The target is the PpiC domain of the foldase protein PrsA from Caldanaerobacter subterraneus subsp. tengcongensis.

Target sequence: FEVMRARHILVADEKTAEDIYQRLMKGEDFAALAKEYSIDTATKDNGGDLGEFPHGVMVPEFEEAAFSLKLGEISKPVKTQYGYHIIKSEG

Starting nanobody, numbered sequentially: QLQLVESGGGLVQAGGSMRLSCAASGSISGYDFGWHRQAPGKQRELVAAILGDYTIYDDSVKGRFTISRDNTKNTVYLQMNSLKVEDTAVYYCARISVPLPRNDYWGQGTQVTVSS

Backbone model:
């Protein structure tokens, strides 16, 4: 069974997501950006942490992107019914 | 254990209005909520969500439905205006874990029936 751990930042619009992605690529702290910008109130104050999850439990667009990431890799913005996600693989 | 109890459903004529309430047994501050619906023979679908101050609506209800919350009353609302027969469904309140719907916590649902 494939299991991974990830964190995310969720924002309402693509431009904001792209700006956050670029700032992360320049080395800004994921947890700090999640706290400042994420609209996901359940995870924003805990670094965007989603814990561990198996395949088959996420909304499809998120899952496809998350499981394609190498450990420590950060996704480009991913559109779901909730907005735009930036995903970081934690293992 | 968190309990979510929906109320306010019933029979309404097309064009009418109805407000659903979702009373939580504990604090709703710091959590995200959604209203979902399931029509006969269909899968449960997201109707509206409230993530902090940000609201999300399915295209079929934009401009007609409004999700809101009152943290002091631990209650989430769905105001439904200009109701259509196709809005007939069981409506569920959920505490949602975006993007992990498996971790969502659900109420028992309330029936909304829109007659022509």
């Amino acid at each position: 069974f494939e299991v991974m751990r990830a964190r995310h930042i969720l924002v309402a619009d693509e431009k904001t997501a792209e700006d956050i992605y670029q700032r992360l690529m320049k080395g800004e702290d994921f947890a700090a950006l999640a706290k400042e910008y994420s609209i996901d109130t359940a995870t924003k104050d805990n670094g965007g942490d989603l814990g561990e999850f198996p395949h088959g439990v996420m909304v499809p667009e998120f899952e496809e992107a998350a499981f394609s990431l190498k450990l420590g890799e950060i996704s480009k913005p991913v559109k779901t019914q909730y907005g735009y996600h930036i995903i970081k693989s934690e293992g | 254990q968190l309990q979510l109890v929906e109320s306010g459903g019933g029979l309404v004529q097309a064009g009418g209005s109805m407000r659903l309430s979702c009373a939580a047994s504990g604090s709703i501050s710091g959590y995200d909520f959604g209203w979902h619906r399931q029509a006969p023979g269909k899968q449960r679908e997201l109707v509206a969500a409230i993530l902090g101050d940000y609201t999300i609506y399915d295209d079929s209800v934009k401009g007609r439905f409004t999700i809101s919350r009152d943290n002091t009353k631990n209650t989430v609302y769905l105001q439904m205006n200009s109701l259509k027969v196709e809005d007939t469904a069981v409506y569920y309140c959920a505490r949602i874990s975006v993007p992990l719907p498996r971790n969502d916590y659900w109420g028992q649902g309330t029936q909304v029936t829109v007659s022509s």

All structures and binding effects described here are computed, not measured.

## Trial 1: V98->F

V98, in the binder's CDR3, touches only target Y82. Replacing it with phenylalanine is expected to help slightly, and this design becomes the running best. The ring keeps Y82 and also reaches target H8, L10, D40 and H85, probably filling space that valine leaves empty. Nearby contacts shift, and binder P99 loses its backbone hydrogen bond to target V59, which may limit the gain.

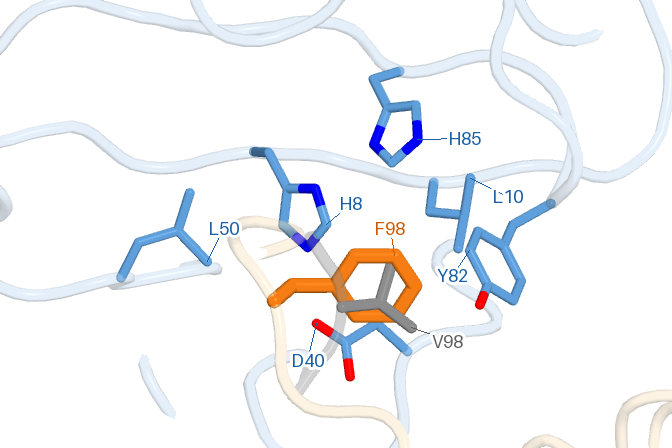
V98->F, with the old side chain in gray, the new one in orange, and target H8, L10, D40, L50, Y82 and H85 in blue. In every panel, a dashed line is a polar contact in that particular model; a bond that most other predictions lack is treated as absent in the text.

## Trial 2: Y54->V/L100->S

In CDR2, Y54 rests against target A12 and I39. In CDR3, L100 contacts target V59 and Y82 and shares a backbone hydrogen bond with V59. The pair is predicted to be neutral and is not kept. V54 retains only I39, S100 has no stable contact, and the backbone of binder G30 gains a hydrogen bond to target T41. Neither large side chain appears essential.

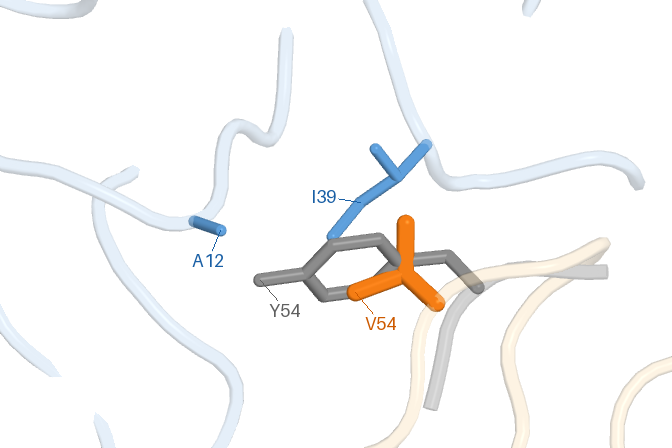
Y54->V beside target A12 and I39.

## Trial 3: Y54->E/L100->S

Binder Y54, on target A12 and I39, now becomes glutamate, while L100, on target V59 and Y82, again becomes serine. Predicted affinity is far lower, and no reliable binding pose emerges. Only position 54 differs from trial 2, so glutamate is the liability in this pairing, plausibly because it puts a charge against a nonpolar patch.

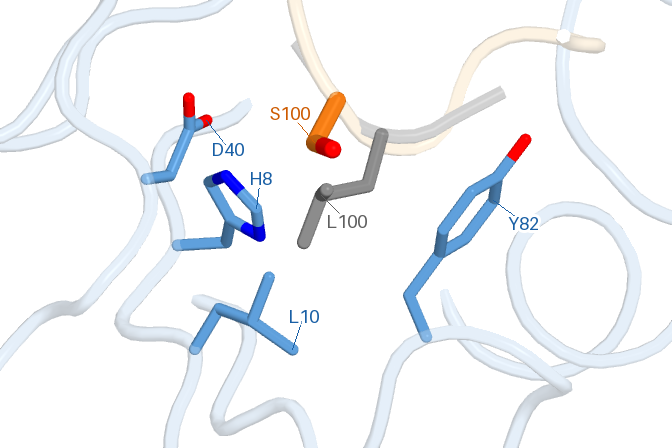
L100->S with target H8, L10, D40 and Y82, the old binder overlaid on the new pose.

## Trial 4: Y54->W

Tryptophan replaces the binder tyrosine that lies against target A12 and I39. The substitution is expected to hurt. W54 holds I39 but loses A12, while binder P101 and R102 pick up target V57 and P60, respectively. Valine also loses A12 without an evident penalty, so the bulk or shape of the indole is the likelier cause.

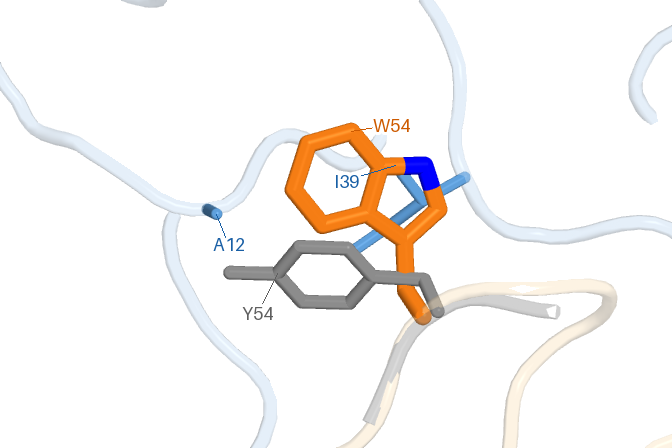
Y54->W beside target A12 and I39.

## Trial 5: Y54->W/I56->S/L100->I

Binder Y54 touches target A12 and I39, its CDR2 neighbor I56 leans on target Y82, and L100 meets target V59 and Y82. Changing them together is predicted to be strongly deleterious, and the binder cannot be placed with confidence. Losing nonpolar contact at position 56 may compound the cost of tryptophan, though the effects cannot be separated.

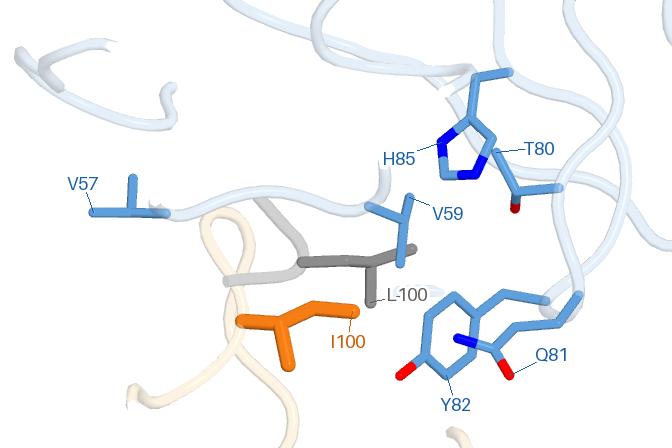
L100->I with target V57, V59, T80, Q81, Y82 and H85.

## Trial 6: D32->S/P99->E/R102->W

In CDR1, D32 hydrogen-bonds to target T41 but sits near the like charge of target D40. Binder P99 nestles among target L50, F53, M58 and F62, and binder R102 contacts target V57 and M58, hydrogen-bonding to both backbones. Predicted affinity is lower for this combination.

S32 only grazes T41, E99 makes marginal contact with target A42, T43 and L50, and W102 lies on target F53, P54 and V57. Withdrawing proline from a hydrophobic cluster is a plausible cause, as are the lost hydrogen bonds.

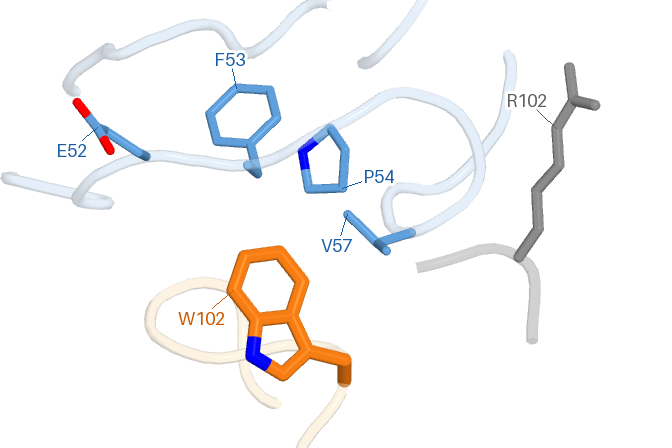
R102->W with target E52, F53, P54 and V57, the old binder overlaid on the new pose.

## Trial 7: Y54->E/F98->P

Binder Y54 covers target A12 and I39, and F98 spans target H8, L10, D40, Y82 and H85. These substitutions are expected to hurt. E54 keeps only I39, and P98 only L10 and Y82. Binder P99 regains its backbone bond to target V59 but leaves target F53. The shrunken footprint at position 98 probably matters, although glutamate may share the blame.

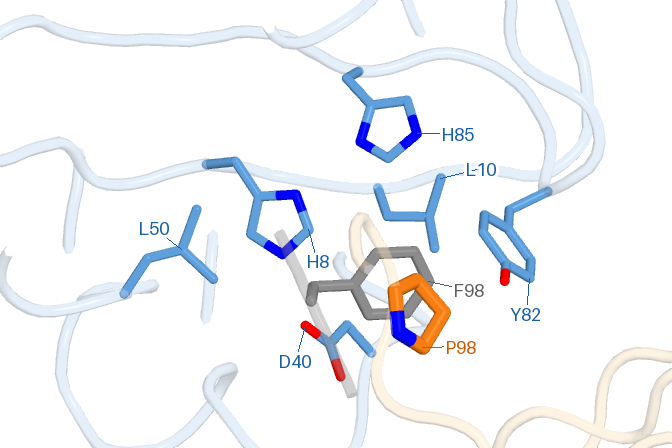
F98->P with target H8, L10, D40, L50, Y82 and H85.

## Trial 8: Y54->V/I96->L/L100->S

This trial repeats the substitutions of binder Y54 (on target A12 and I39) and L100 (on target V59 and Y82) from trial 2, adding one at I96, a CDR3 residue against Y82. The set is predicted to be deleterious.

L96 still touches Y82 and V54 touches I39, while S100 meets target M58 and hydrogen-bonds to the backbone of target V57. Binder F98 and P99 lose target D40 and F53, respectively. Since trial 2 is neutral, I96->L accounts for the decline in this setting, perhaps because its different branching shifts the loop.

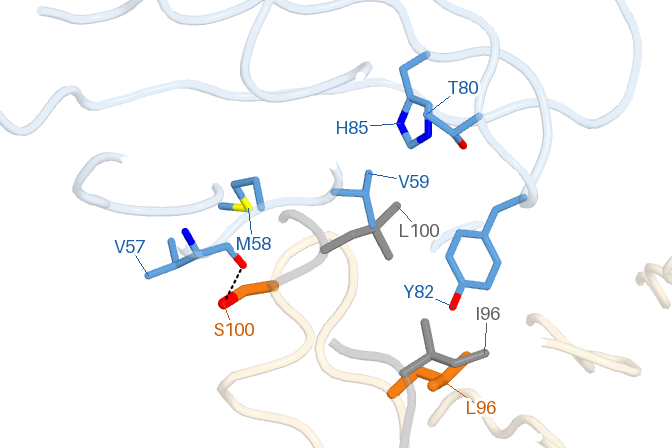
L100->S and I96->L with target V57, M58, V59, T80, Y82 and H85.

## Trial 9: S97->R/R102->S/N103->Y

Of these CDR3 residues, only R102 steadily engages the target, through contacts and hydrogen bonds with V57 and M58. Predicted affinity is slightly higher, and all three substitutions join F98 in the running best.

R97 and Y103 make no lasting contact, and S102 merely brushes target Y82, but binder P99 recovers its backbone bond to target V59. The new side chains' contacts do not explain the gain. An effect on loop shape is possible, with no single substitution taking the credit.

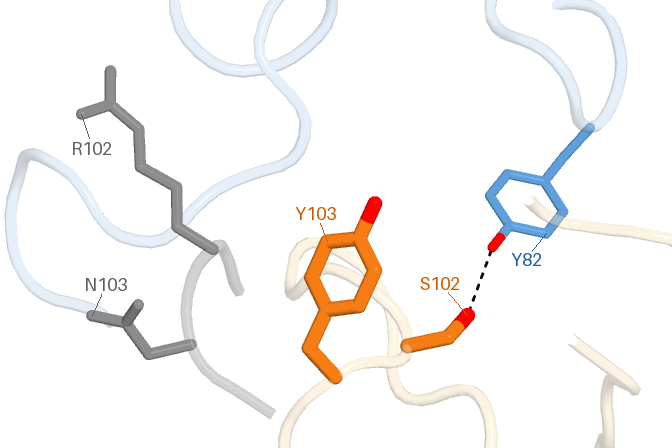
R102->S and N103->Y with target Y82, the old binder overlaid on the new pose.

## Trial 10: Y54->K/F98->L/P101->F

In the running best, Y54 contacts target A12 and I39, F98 occupies the site around target H8, Y82 and H85, and P101 rests on target V57 and M58. The combination is expected to hurt badly, and it yields no dependable pose. A charge at 54, the loss of the aromatic ring at 98 and a less constrained backbone at 101 could each contribute.

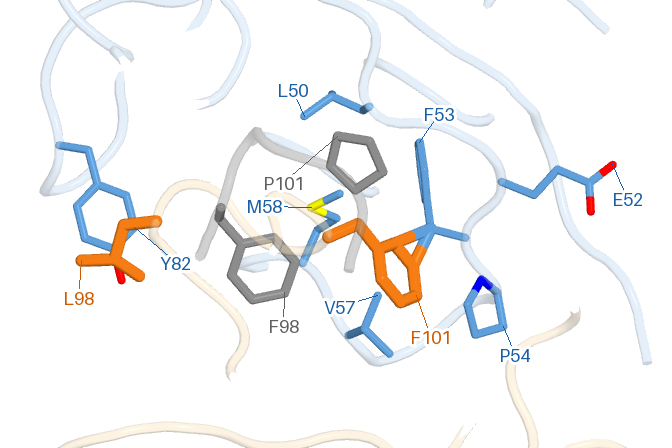
P101->F and F98->L with target L50, E52, F53, P54, V57, M58 and Y82, the old binder overlaid on the new pose.

## Trial 11: F98->A/P101->L

Alanine replaces the binder ring that reaches target H8, L10, D40, Y82 and H85, and leucine replaces the proline on target V57 and M58. Predicted affinity is much lower, with the pose too uncertain to assign contacts. Position 54 is untouched, so these CDR3 changes suffice, probably by emptying the site that F98 fills, loosening the loop, or both.

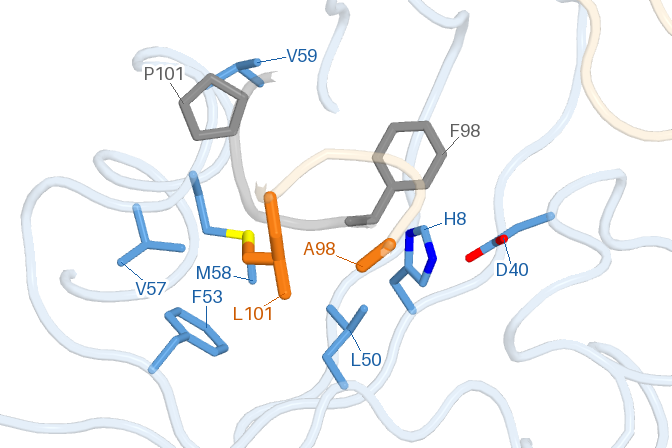
F98->A and P101->L with target H8, D40, L50, F53, V57, M58 and V59.

## Trial 12: G30->T/Y54->L/P99->M

G30, in CDR1, skims target T41 and A42, and binder Y54 lies on target A12 and I39. Binder P99 contacts target L50, F53, M58 and F62 and bonds to the V59 backbone. The trio is predicted to be highly deleterious, and no convincing pose results. As in trial 6, losing the compact, rigid proline is a suspect, but neither trial isolates it.

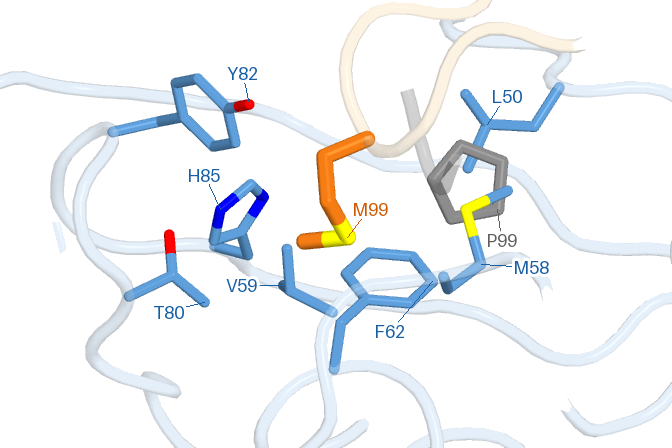
P99->M with target L50, M58, V59, F62, T80, Y82 and H85.

## Trial 13: G30->D

Aspartate replaces binder G30, which only lightly touches target T41 and A42. Predicted affinity is essentially unchanged, so the running best stands. D30 is just as peripheral, though binder D32 now also rests against T41. Position 30 seems to have room for this side chain but little to offer it.

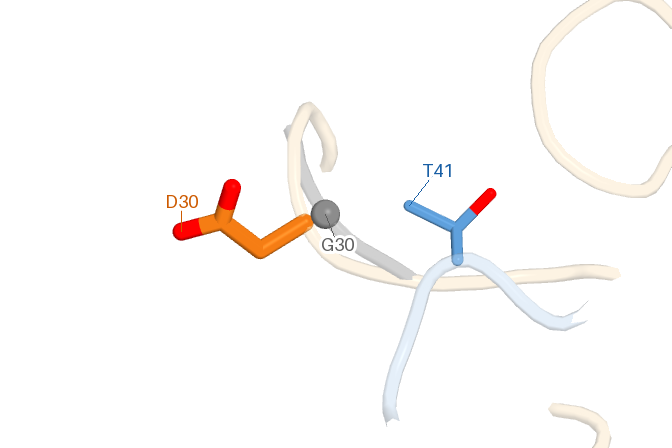
G30->D beside target T41.

## Trial 14: Y54->V

Binder Y54, against target A12 and I39, becomes valine with no accompanying change. This is predicted to be neutral and is not carried forward. V54 keeps I39 and gives up A12, while binder L51 gains contact with target Y82. A small nonpolar side chain apparently serves about as well as tyrosine.

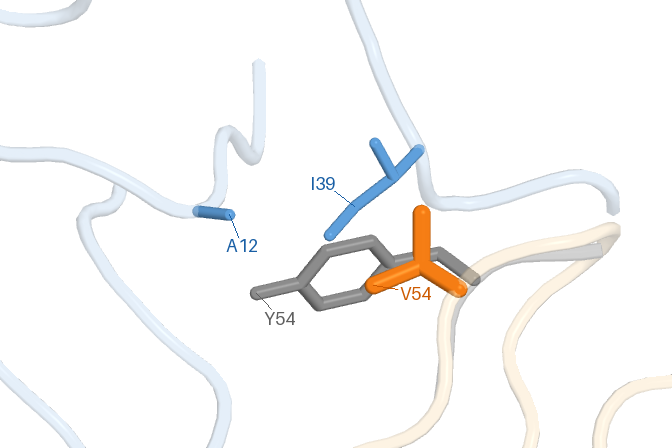
Y54->V with target A12 and I39.

## Trial 15: Y54->V/L100->S

The pair from trial 2 returns on a running best that now carries R97, S102 and Y103. Binder Y54 still touches target A12 and I39, but L100 now contacts only target V57. This time the pair is predicted to be beneficial, and both substitutions are kept.

V54 contacts I39 and S100 stays on V57. Binder P101 trades target M58 for Y82, and binder D32 adds close contact with target T41. Comparison with trial 14 points to L100->S, at least alongside V54. Serine may let the altered loop settle more favorably, which would explain why the same pair brings no gain earlier.

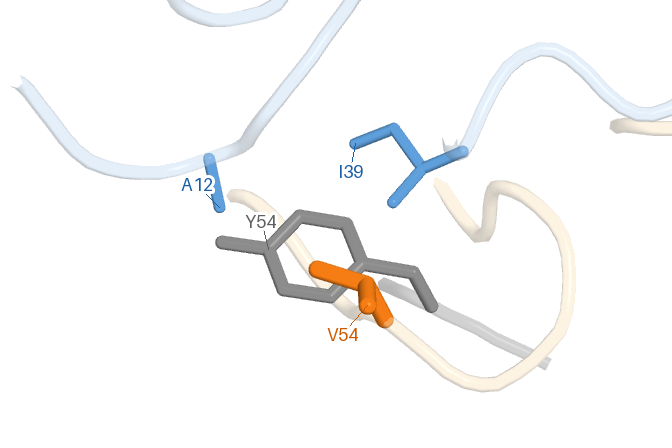
Y54->V next to target A12 and I39.

## The final design

The best design overall comes from trial 15 and carries Y54->V/S97->R/V98->F/L100->S/R102->S/N103->Y. Its predicted affinity is far higher than that of the starting nanobody, with moderate confidence in the modelled interface.

Final sequence: QLQLVESGGGLVQAGGSMRLSCAASGSISGYDFGWHRQAPGKQRELVAAILGDVTIYDDSVKGRFTISRDNTKNTVYLQMNSLKVEDTAVYYCARIRFPSPSYDYWGQGTQVTVSS

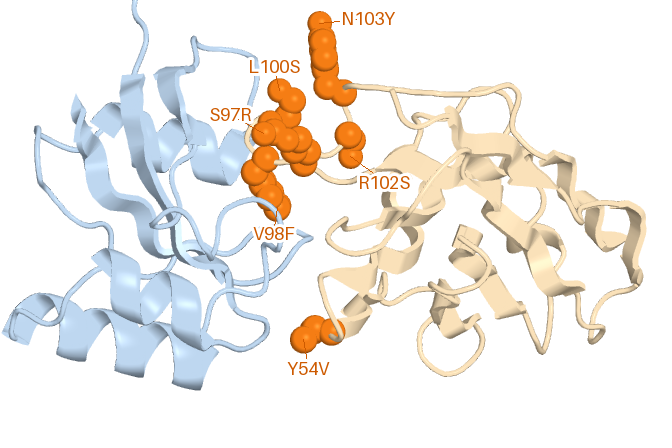
The final complex, with the target in pale blue, the binder in pale orange and side chains that differ from the start as orange spheres.

## What the target wants

The predictions favor an interface centered on CDR3, with phenylalanine at 98 against target H8, L10, D40, Y82 and H85, and proline at 99 against target L50, F53 and M58. Binder P101 adds contact with target V59 and Y82. Every trial replacing F98, P99 or P101 lowers predicted affinity, although each includes other substitutions.

Around this core, nonpolar binder residues L46, I56 and I96 surround target Y82, with isoleucine preferred over leucine at 96. Binder L51 and V54 cover target I39, while D32 and the G52 backbone hydrogen-bond to target T41. At 54, the predictions favor valine or tyrosine and argue against tryptophan or glutamate. At 100, they favor serine over leucine, but only in the loop that also carries R97, S102 and Y103.